# Nanobody mutants against a bacterial histidine triad nucleotide-binding protein

The target is a bacterial histidine triad nucleotide-binding protein.

Target sequence: MADCLFCRMIDKELNASVVYEDKYVFAINDINPQAPVHVLIMPKQHISSLDDATEQNLELLGHIQLRAREIARQLGLEGHFRLTTNCGEKAGQRVFHLHYHLLGGDLLDVGVGQGVK

Starting nanobody, numbered sequentially rather than by an antibody scheme: QVQLVETGGGLVQPGGSLRLSCTASGFYFTSYDMNWVRQAPGKGLEWLSSISAFGPKTTYADSVKGRFTISRDNAKNTLYLQMNSLQPDDTAVYFCAREDIYDSKDELDYWGQGTQVTVSS

Backbone model:
Amino acid sequence: MADCLFCRMIDKELNASVVYEDKYVFAINDINPQAPVHVLIMPKQHISSLDDATEQNLELLGHIQLRAREIARQLGLEGHFRLTTNCGEKAGQRVFHLHYHLLGGDLLDVGVGQGVK
Amino acid sequence: QVQLVETGGGLVQPGGSLRLSCTASGFYFTSYDMNWVRQAPGKGLEWLSSISAFGPKTTYADSVKGRFTISRDNAKNTLYLQMNSLQPDDTAVYFCAREDIYDSKDELDYWGQGTQVTVSS
């Protein structure tokens, strides 16, 4: 999508601090981290929110979560991370491209969904 | 011990049809993109079609679009290529190949032995 911030980063039209990338998954550091580790993990395919996913995305959604596990391991968070996604503006979603927040380092300072967009 | 075994090749007349199968073992078939590639006599490799692991996305080379259909049956660990309206220049060895999706290079990392398709009157 030409007007999606994350799609533009995936297409290399905008700079991003890339943590991980494969054929289907794109992961970047959040520019306003809410924890010592704050990574945004998303499908390269534009899906606006989890509510917009379909049964055809079953394997993709599983792949994303397994990549989040591997990214956590790479960043020293094995066994000690939080993975969240906000669906809709009333739940705190601000960019309407499905993304997950990988949070770690000190989760006592990060409430459920608090401070993540 | 990744194995890919193609079957279903043979001799067919122009305008005819064949269905190729590729049976996979030694890996979790469901999680990999799969591809068909052919090599005509004396020629290089030609990519034909791909089917995604994650959703029913298929892509085709222009040379076969509309005539060939890629599909997969994950319960049987089998990849298929339905080939219709075959012409003599479709004569080739047909390979199935697994795609390494865990980096951005889109490389085909394991290949079958191939099956011969000959289109001749």

All structures and outcomes here are computed predictions, untested by experiment.

## The binder's CDR2 and CDR3 loops

Binder Phe54, in CDR2, rests against the target's loop residue Tyr24 and helix residues Glu59, Leu60 and His63. What does Phe54 to Val do to the starting design?

Result: Predicted affinity falls steeply, and the mutant cannot be placed reliably on the target. In this setting, valine may supply too little nonpolar surface to replace the ring.

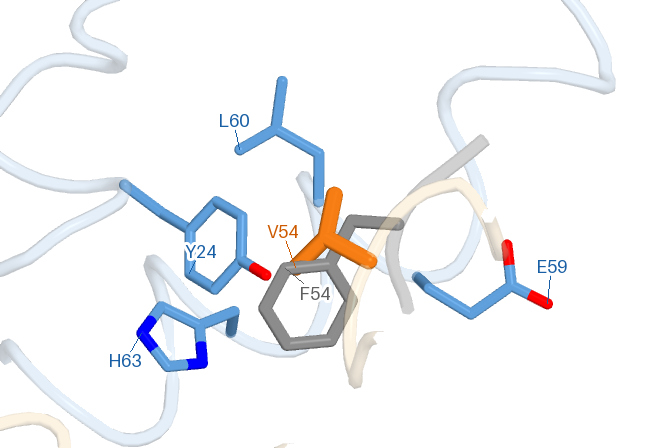
Phe54 to Val, with the old side chain in gray, the new one in orange, and target Tyr24, Glu59, Leu60 and His63 in blue. Throughout, dashed lines are the polar contacts of just the one model drawn; the description keeps to bonds found in a majority of the models.

What about Ser104 to Pro in CDR3, where the serine only grazes target Glu21, Asp22 and Lys44?

Result: The mutant scores about level with the start and is not kept. Proline brushes target Glu21, while binder Asp106 settles against target Lys23. Position 104 seems peripheral.

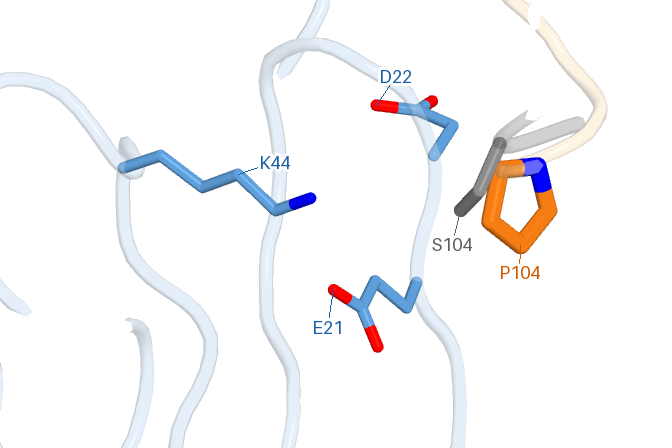
Ser104 to Pro near target Glu21, Asp22 and Lys44.

Binder Glu99, in CDR3, forms a salt bridge with target Lys23. How does Glu99 to Trp fare?

Result: It scores far below the start, with no dependable binding mode. Tryptophan is bulky and uncharged, so both crowding and the lost charge pair are plausible causes.

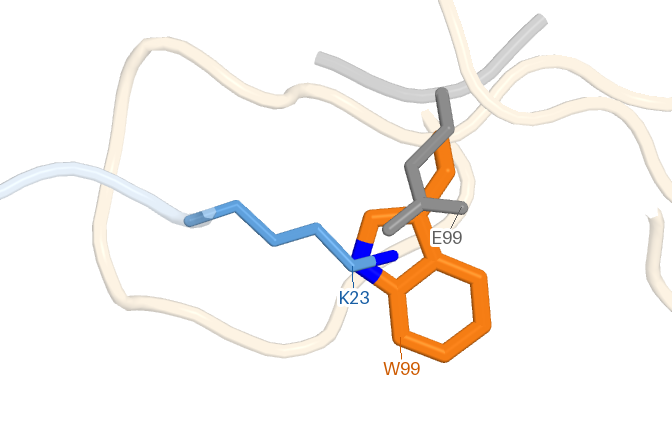
Glu99 to Trp beside target Lys23.

Binder Gly55, in CDR2, makes only faint contact with target Gln56. What follows from Gly55 to Glu?

Result: Predicted affinity rises, and this mutant becomes the running best. Glu55 lies against target Tyr24, probably offering the ring a hydrocarbon stem that glycine lacks.

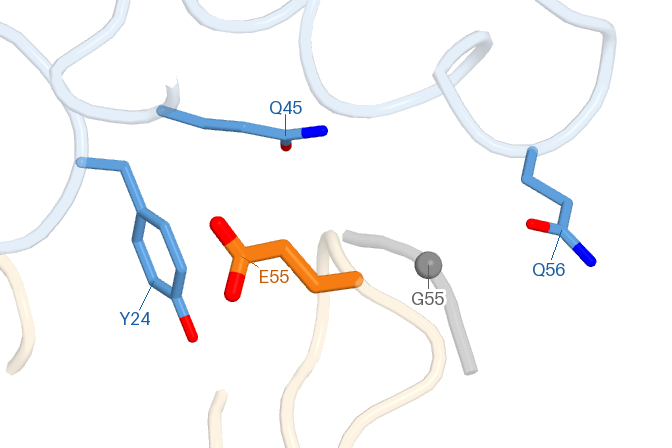
Gly55 to Glu with target Tyr24, Gln45 and Gln56.

Glu99 to Asp shortens the binder's salt-bridge partner for target Lys23 while keeping its charge. What is the effect?

Result: The mutant scores far below the running best, and its placement is uncertain. Charge alone appears insufficient, and glutamate's extra reach probably matters.

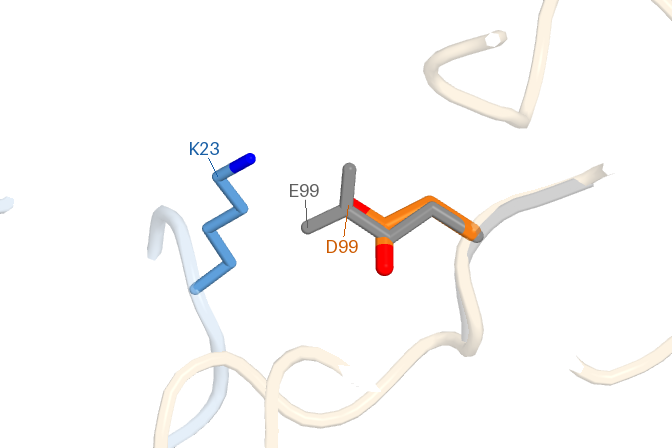
Glu99 to Asp near target Lys23, with the mutant laid onto the earlier design's pose.

## CDR2 beside target Tyr24 and Gln56

Binder Pro56 just reaches target Gln56. What happens with Pro56 to Gly?

Result: Predicted affinity falls. Glycine holds no steady contact, and target Tyr24 loses both its hydrogen bond with binder Ser52 and its packing with binder Glu55. The rigid proline may help position these neighbours.

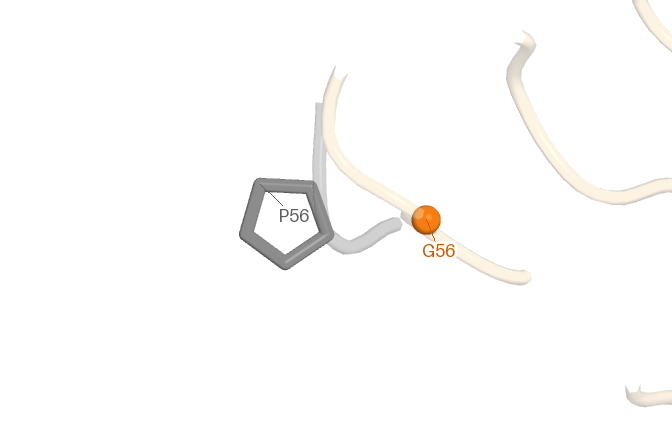
Pro56 to Gly, with the old binder laid onto the new pose and no target residue near enough to draw.

Binder Ser52 hydrogen-bonds to target Tyr24. How does Ser52 to Arg compare?

Result: It scores below the running best. The backbone of binder Ala53 gains a hydrogen bond to Tyr24, but binder Glu55 no longer lies against that residue. Arg52 also sits near target Lys23, where the positive charges probably repel.

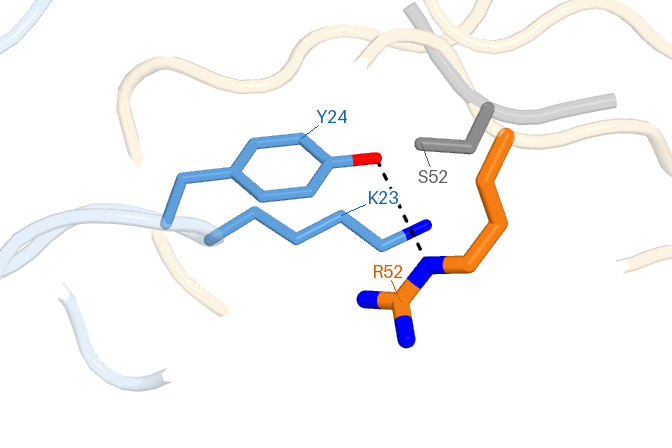
Ser52 to Arg beside target Lys23 and Tyr24.

What about Ser52 to Thr, which adds a methyl group beside the hydroxyl that bonds to target Tyr24?

Result: Predicted affinity falls. Threonine only skims target Lys23 and Tyr24, without the hydrogen bond. Its branch may keep the hydroxyl from lining up.

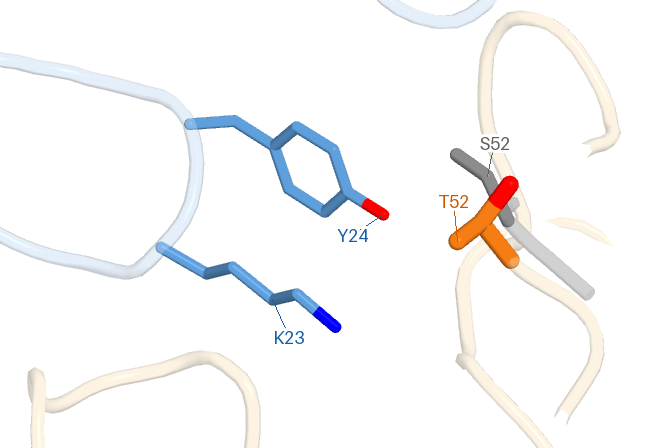
Ser52 to Thr beside target Lys23 and Tyr24.

Binder Glu55 leans on target Tyr24. What does Glu55 to Leu bring?

Result: The mutant scores above the running best and replaces it. Leucine contacts target Gln45 as well as Tyr24. A nonpolar side chain probably suits the aromatic ring better than a charged one.

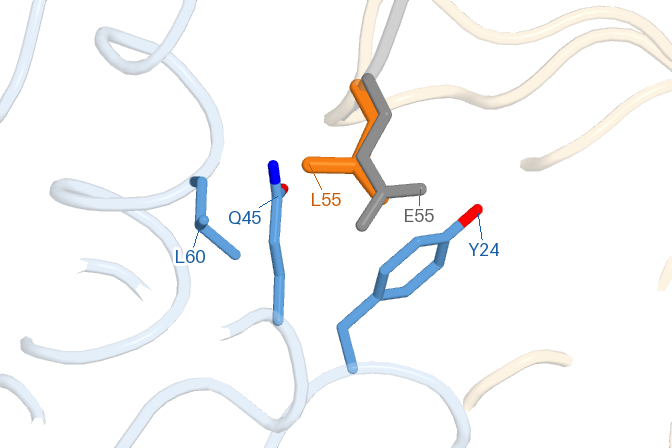
Glu55 to Leu among target Tyr24, Gln45 and Leu60.

With Leu55 in the binder, its neighbour Pro56 sits against target Gln56. How does Pro56 to Gly fare here?

Result: Predicted affinity falls sharply. Glycine again finds no lasting contact. The loss may be larger this time because proline now contributes direct packing as well as stiffness.

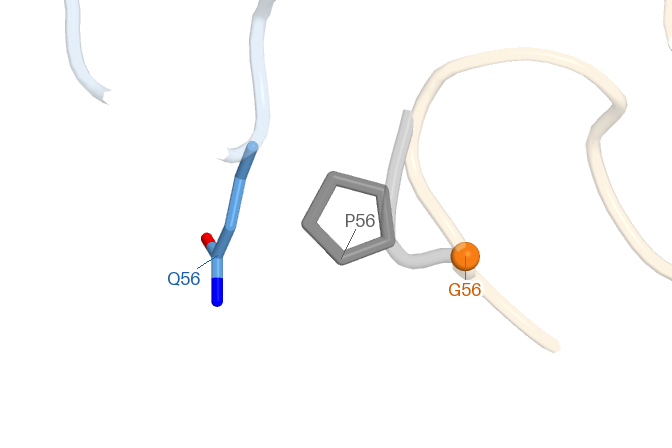
Pro56 to Gly beside target Gln56.

## The target's helix and Lys23 loop

Binder Phe54 touches target Tyr24, Glu59, Leu60 and His63, while Asp106, in CDR3, scarcely meets target Lys23. What do Phe54 to Val and Asp106 to Asn do together?

Result: Predicted affinity rises greatly, and both substitutions join the running best. Val54 fits against target Tyr24, Leu60 and His63, and its backbone hydrogen-bonds to that of Leu60. Binder Leu55 now reaches Leu60 too, while binder Asn106 and Glu99 press against Lys23.

The smaller valine may let CDR2 approach the helix, provided Leu55 supplies nonpolar surface, which was missing when Phe54 to Val was tried alone. Neither substitution is isolated in this background, so the credit cannot be divided.

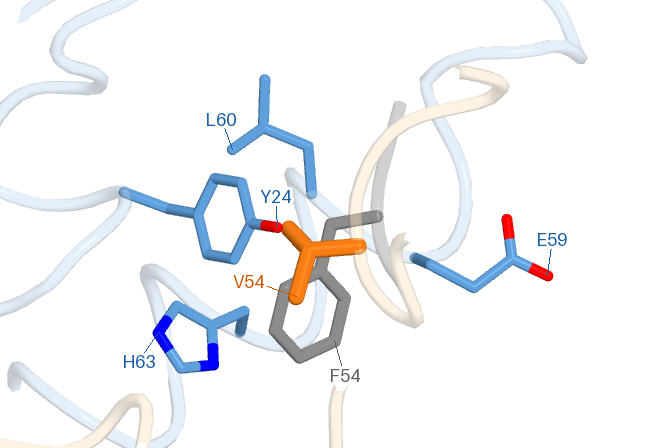
Phe54 to Val with target Tyr24, Glu59, Leu60 and His63.

Binder Tyr102, in CDR3, lies against His63 and Arg67 of the target's helix. What comes of Tyr102 to Arg?

Result: This mutant scores far below the running best. Arginine forms a salt bridge with target Glu70 but comes close to the like-charged Arg67, and binder Glu99 loses its packing against target Lys23. Repulsion and the missing ring probably outweigh the new bridge.

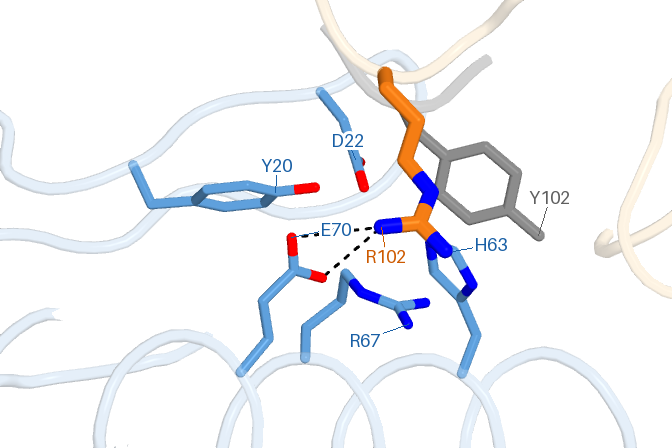
Tyr102 to Arg with target His63, Arg67 and Glu70.

Binder Val54 meets target Tyr24, Leu60 and His63. What does Val54 to Ile, one carbon larger, change?

Result: Predicted affinity holds about steady, and valine stays. Isoleucine touches the same residues without the backbone hydrogen bond to Leu60. Its added surface may compensate, or that bond may contribute little.

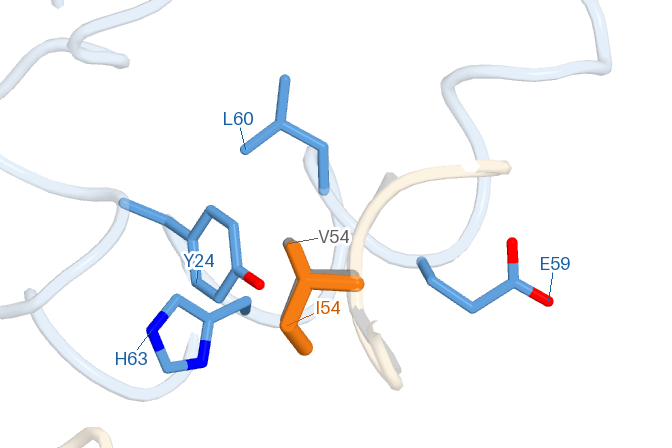
Val54 to Ile with target Tyr24, Glu59, Leu60 and His63.

Binder Leu55 nestles against target Tyr24 and Leu60. How does Leu55 to His compare?

Result: It scores far below the running best, and no convincing complex emerges. The flat, more polar histidine probably fits poorly on this hydrophobic patch.

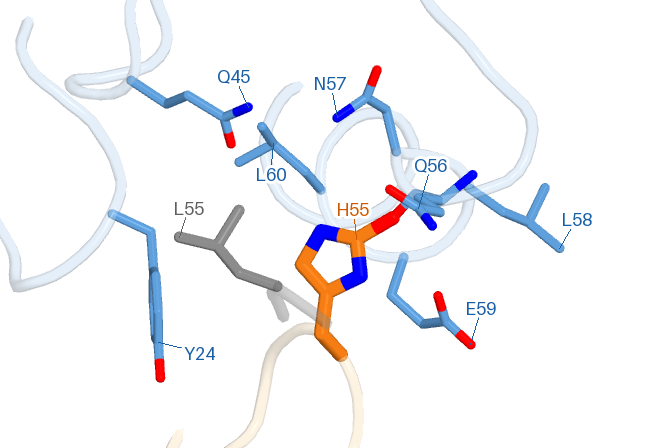
Leu55 to His amid target residues including Tyr24, Gln45 and Leu60.

Binder Val54 contacts target Tyr24, Leu60 and His63, and binder Asn106 flanks target Lys23. What happens with Val54 to Ala plus Asn106 to Val?

Result: Predicted affinity falls a long way, leaving the binder's position unresolved. Alanine may be too small for the patch, or valine too nonpolar beside the lysine. Either or both could be responsible.

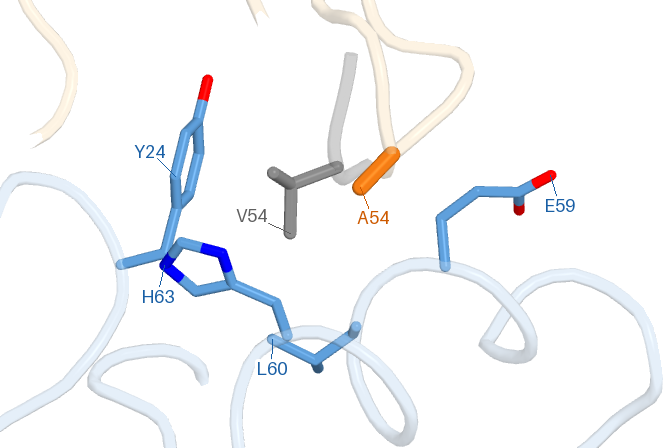
Val54 to Ala, laid onto the earlier design's pose, with target Tyr24, Glu59, Leu60 and His63.

Binder Leu55 rests on target Tyr24 and Leu60, while Asp103, in CDR3, lightly brushes target Glu21, Asp22 and Lys23. What about Leu55 to Asp with Asp103 to Thr?

Result: The pair scores far below the running best. Thr103 gains a backbone-to-backbone hydrogen bond with Lys23, and binder Ser104 meets Glu21. However, Asp55 hardly reaches Tyr24, binder Val54 loses target His63, and binder Asn106 loses Lys23. A short, charged residue on the hydrophobic patch is a plausible cause, though the substitutions are not tested separately.

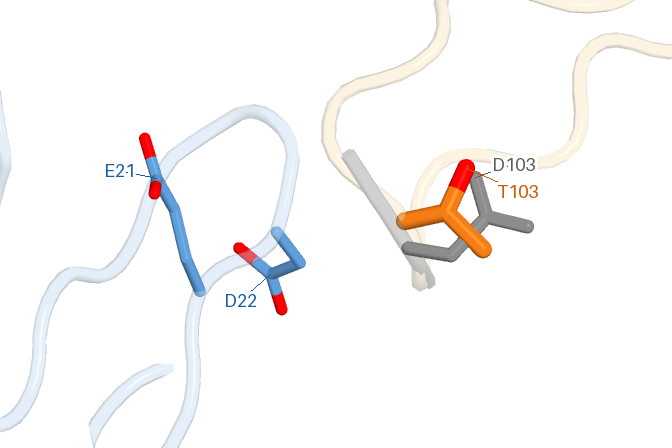
Asp103 to Thr near target Glu21 and Asp22.

Binder Glu99 and Asn106 both lie against target Lys23, with Glu99 forming a salt bridge. What follows from Glu99 to Gln plus Asn106 to Trp?

Result: Predicted affinity falls heavily, and the modelled arrangement is unreliable. Glutamine cannot form the salt bridge and tryptophan may crowd the lysine, but their separate effects are unknown.

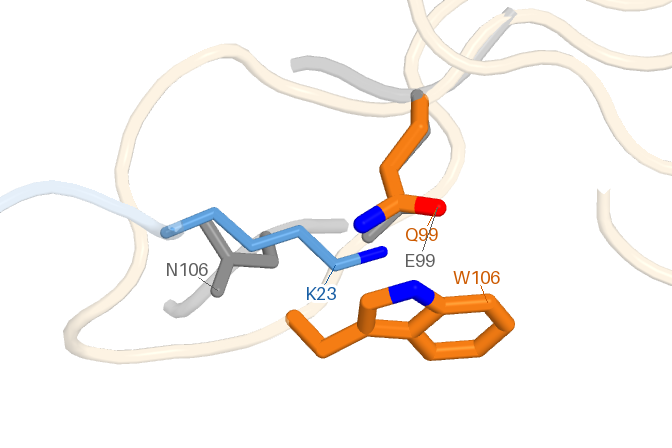
Glu99 to Gln and Asn106 to Trp around target Lys23, laid onto the earlier design's pose.

## The whole interface

The best design overall carries Phe54 to Val, Gly55 to Leu and Asp106 to Asn. It scores far above the start, with a confidently predicted interface.

Final sequence: QVQLVETGGGLVQPGGSLRLSCTASGFYFTSYDMNWVRQAPGKGLEWLSSISAVLPKTTYADSVKGRFTISRDNAKNTLYLQMNSLQPDDTAVYFCAREDIYDSKNELDYWGQGTQVTVSS

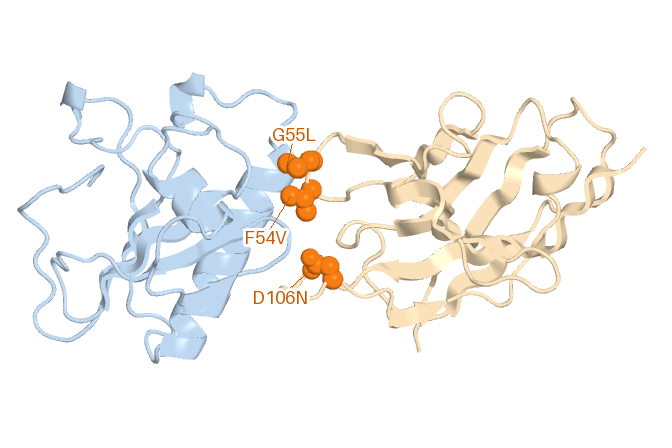
The final complex, with the target in pale blue, the binder in pale orange and side chains that differ from the start as orange spheres.

Around target Lys23, the predictions favor salt bridges from binder Asp33 and Glu99, with Asn106 alongside and Ile101 adding packing and a backbone hydrogen bond. Position 99 appears to need both glutamate's charge and its length. Asp33 and Ile101 are never varied, and Asn106 is supported only in combination.

At target Tyr24, Leu60 and His63, they favor branched, nonpolar binder residues: leucine at 55 and, with Leu55 and Asn106 present, valine or isoleucine at 54. Binder Ser52 supplies a small hydroxyl side chain for Tyr24, Pro56 probably steadies the loop, and the aromatic Tyr102 covers target His63 and Arg67.

The predictions disfavor arginine near target Lys23 or Arg67 and, in the binder, threonine at 52, histidine and probably aspartate at 55, glycine at 56, and every tested replacement for Glu99.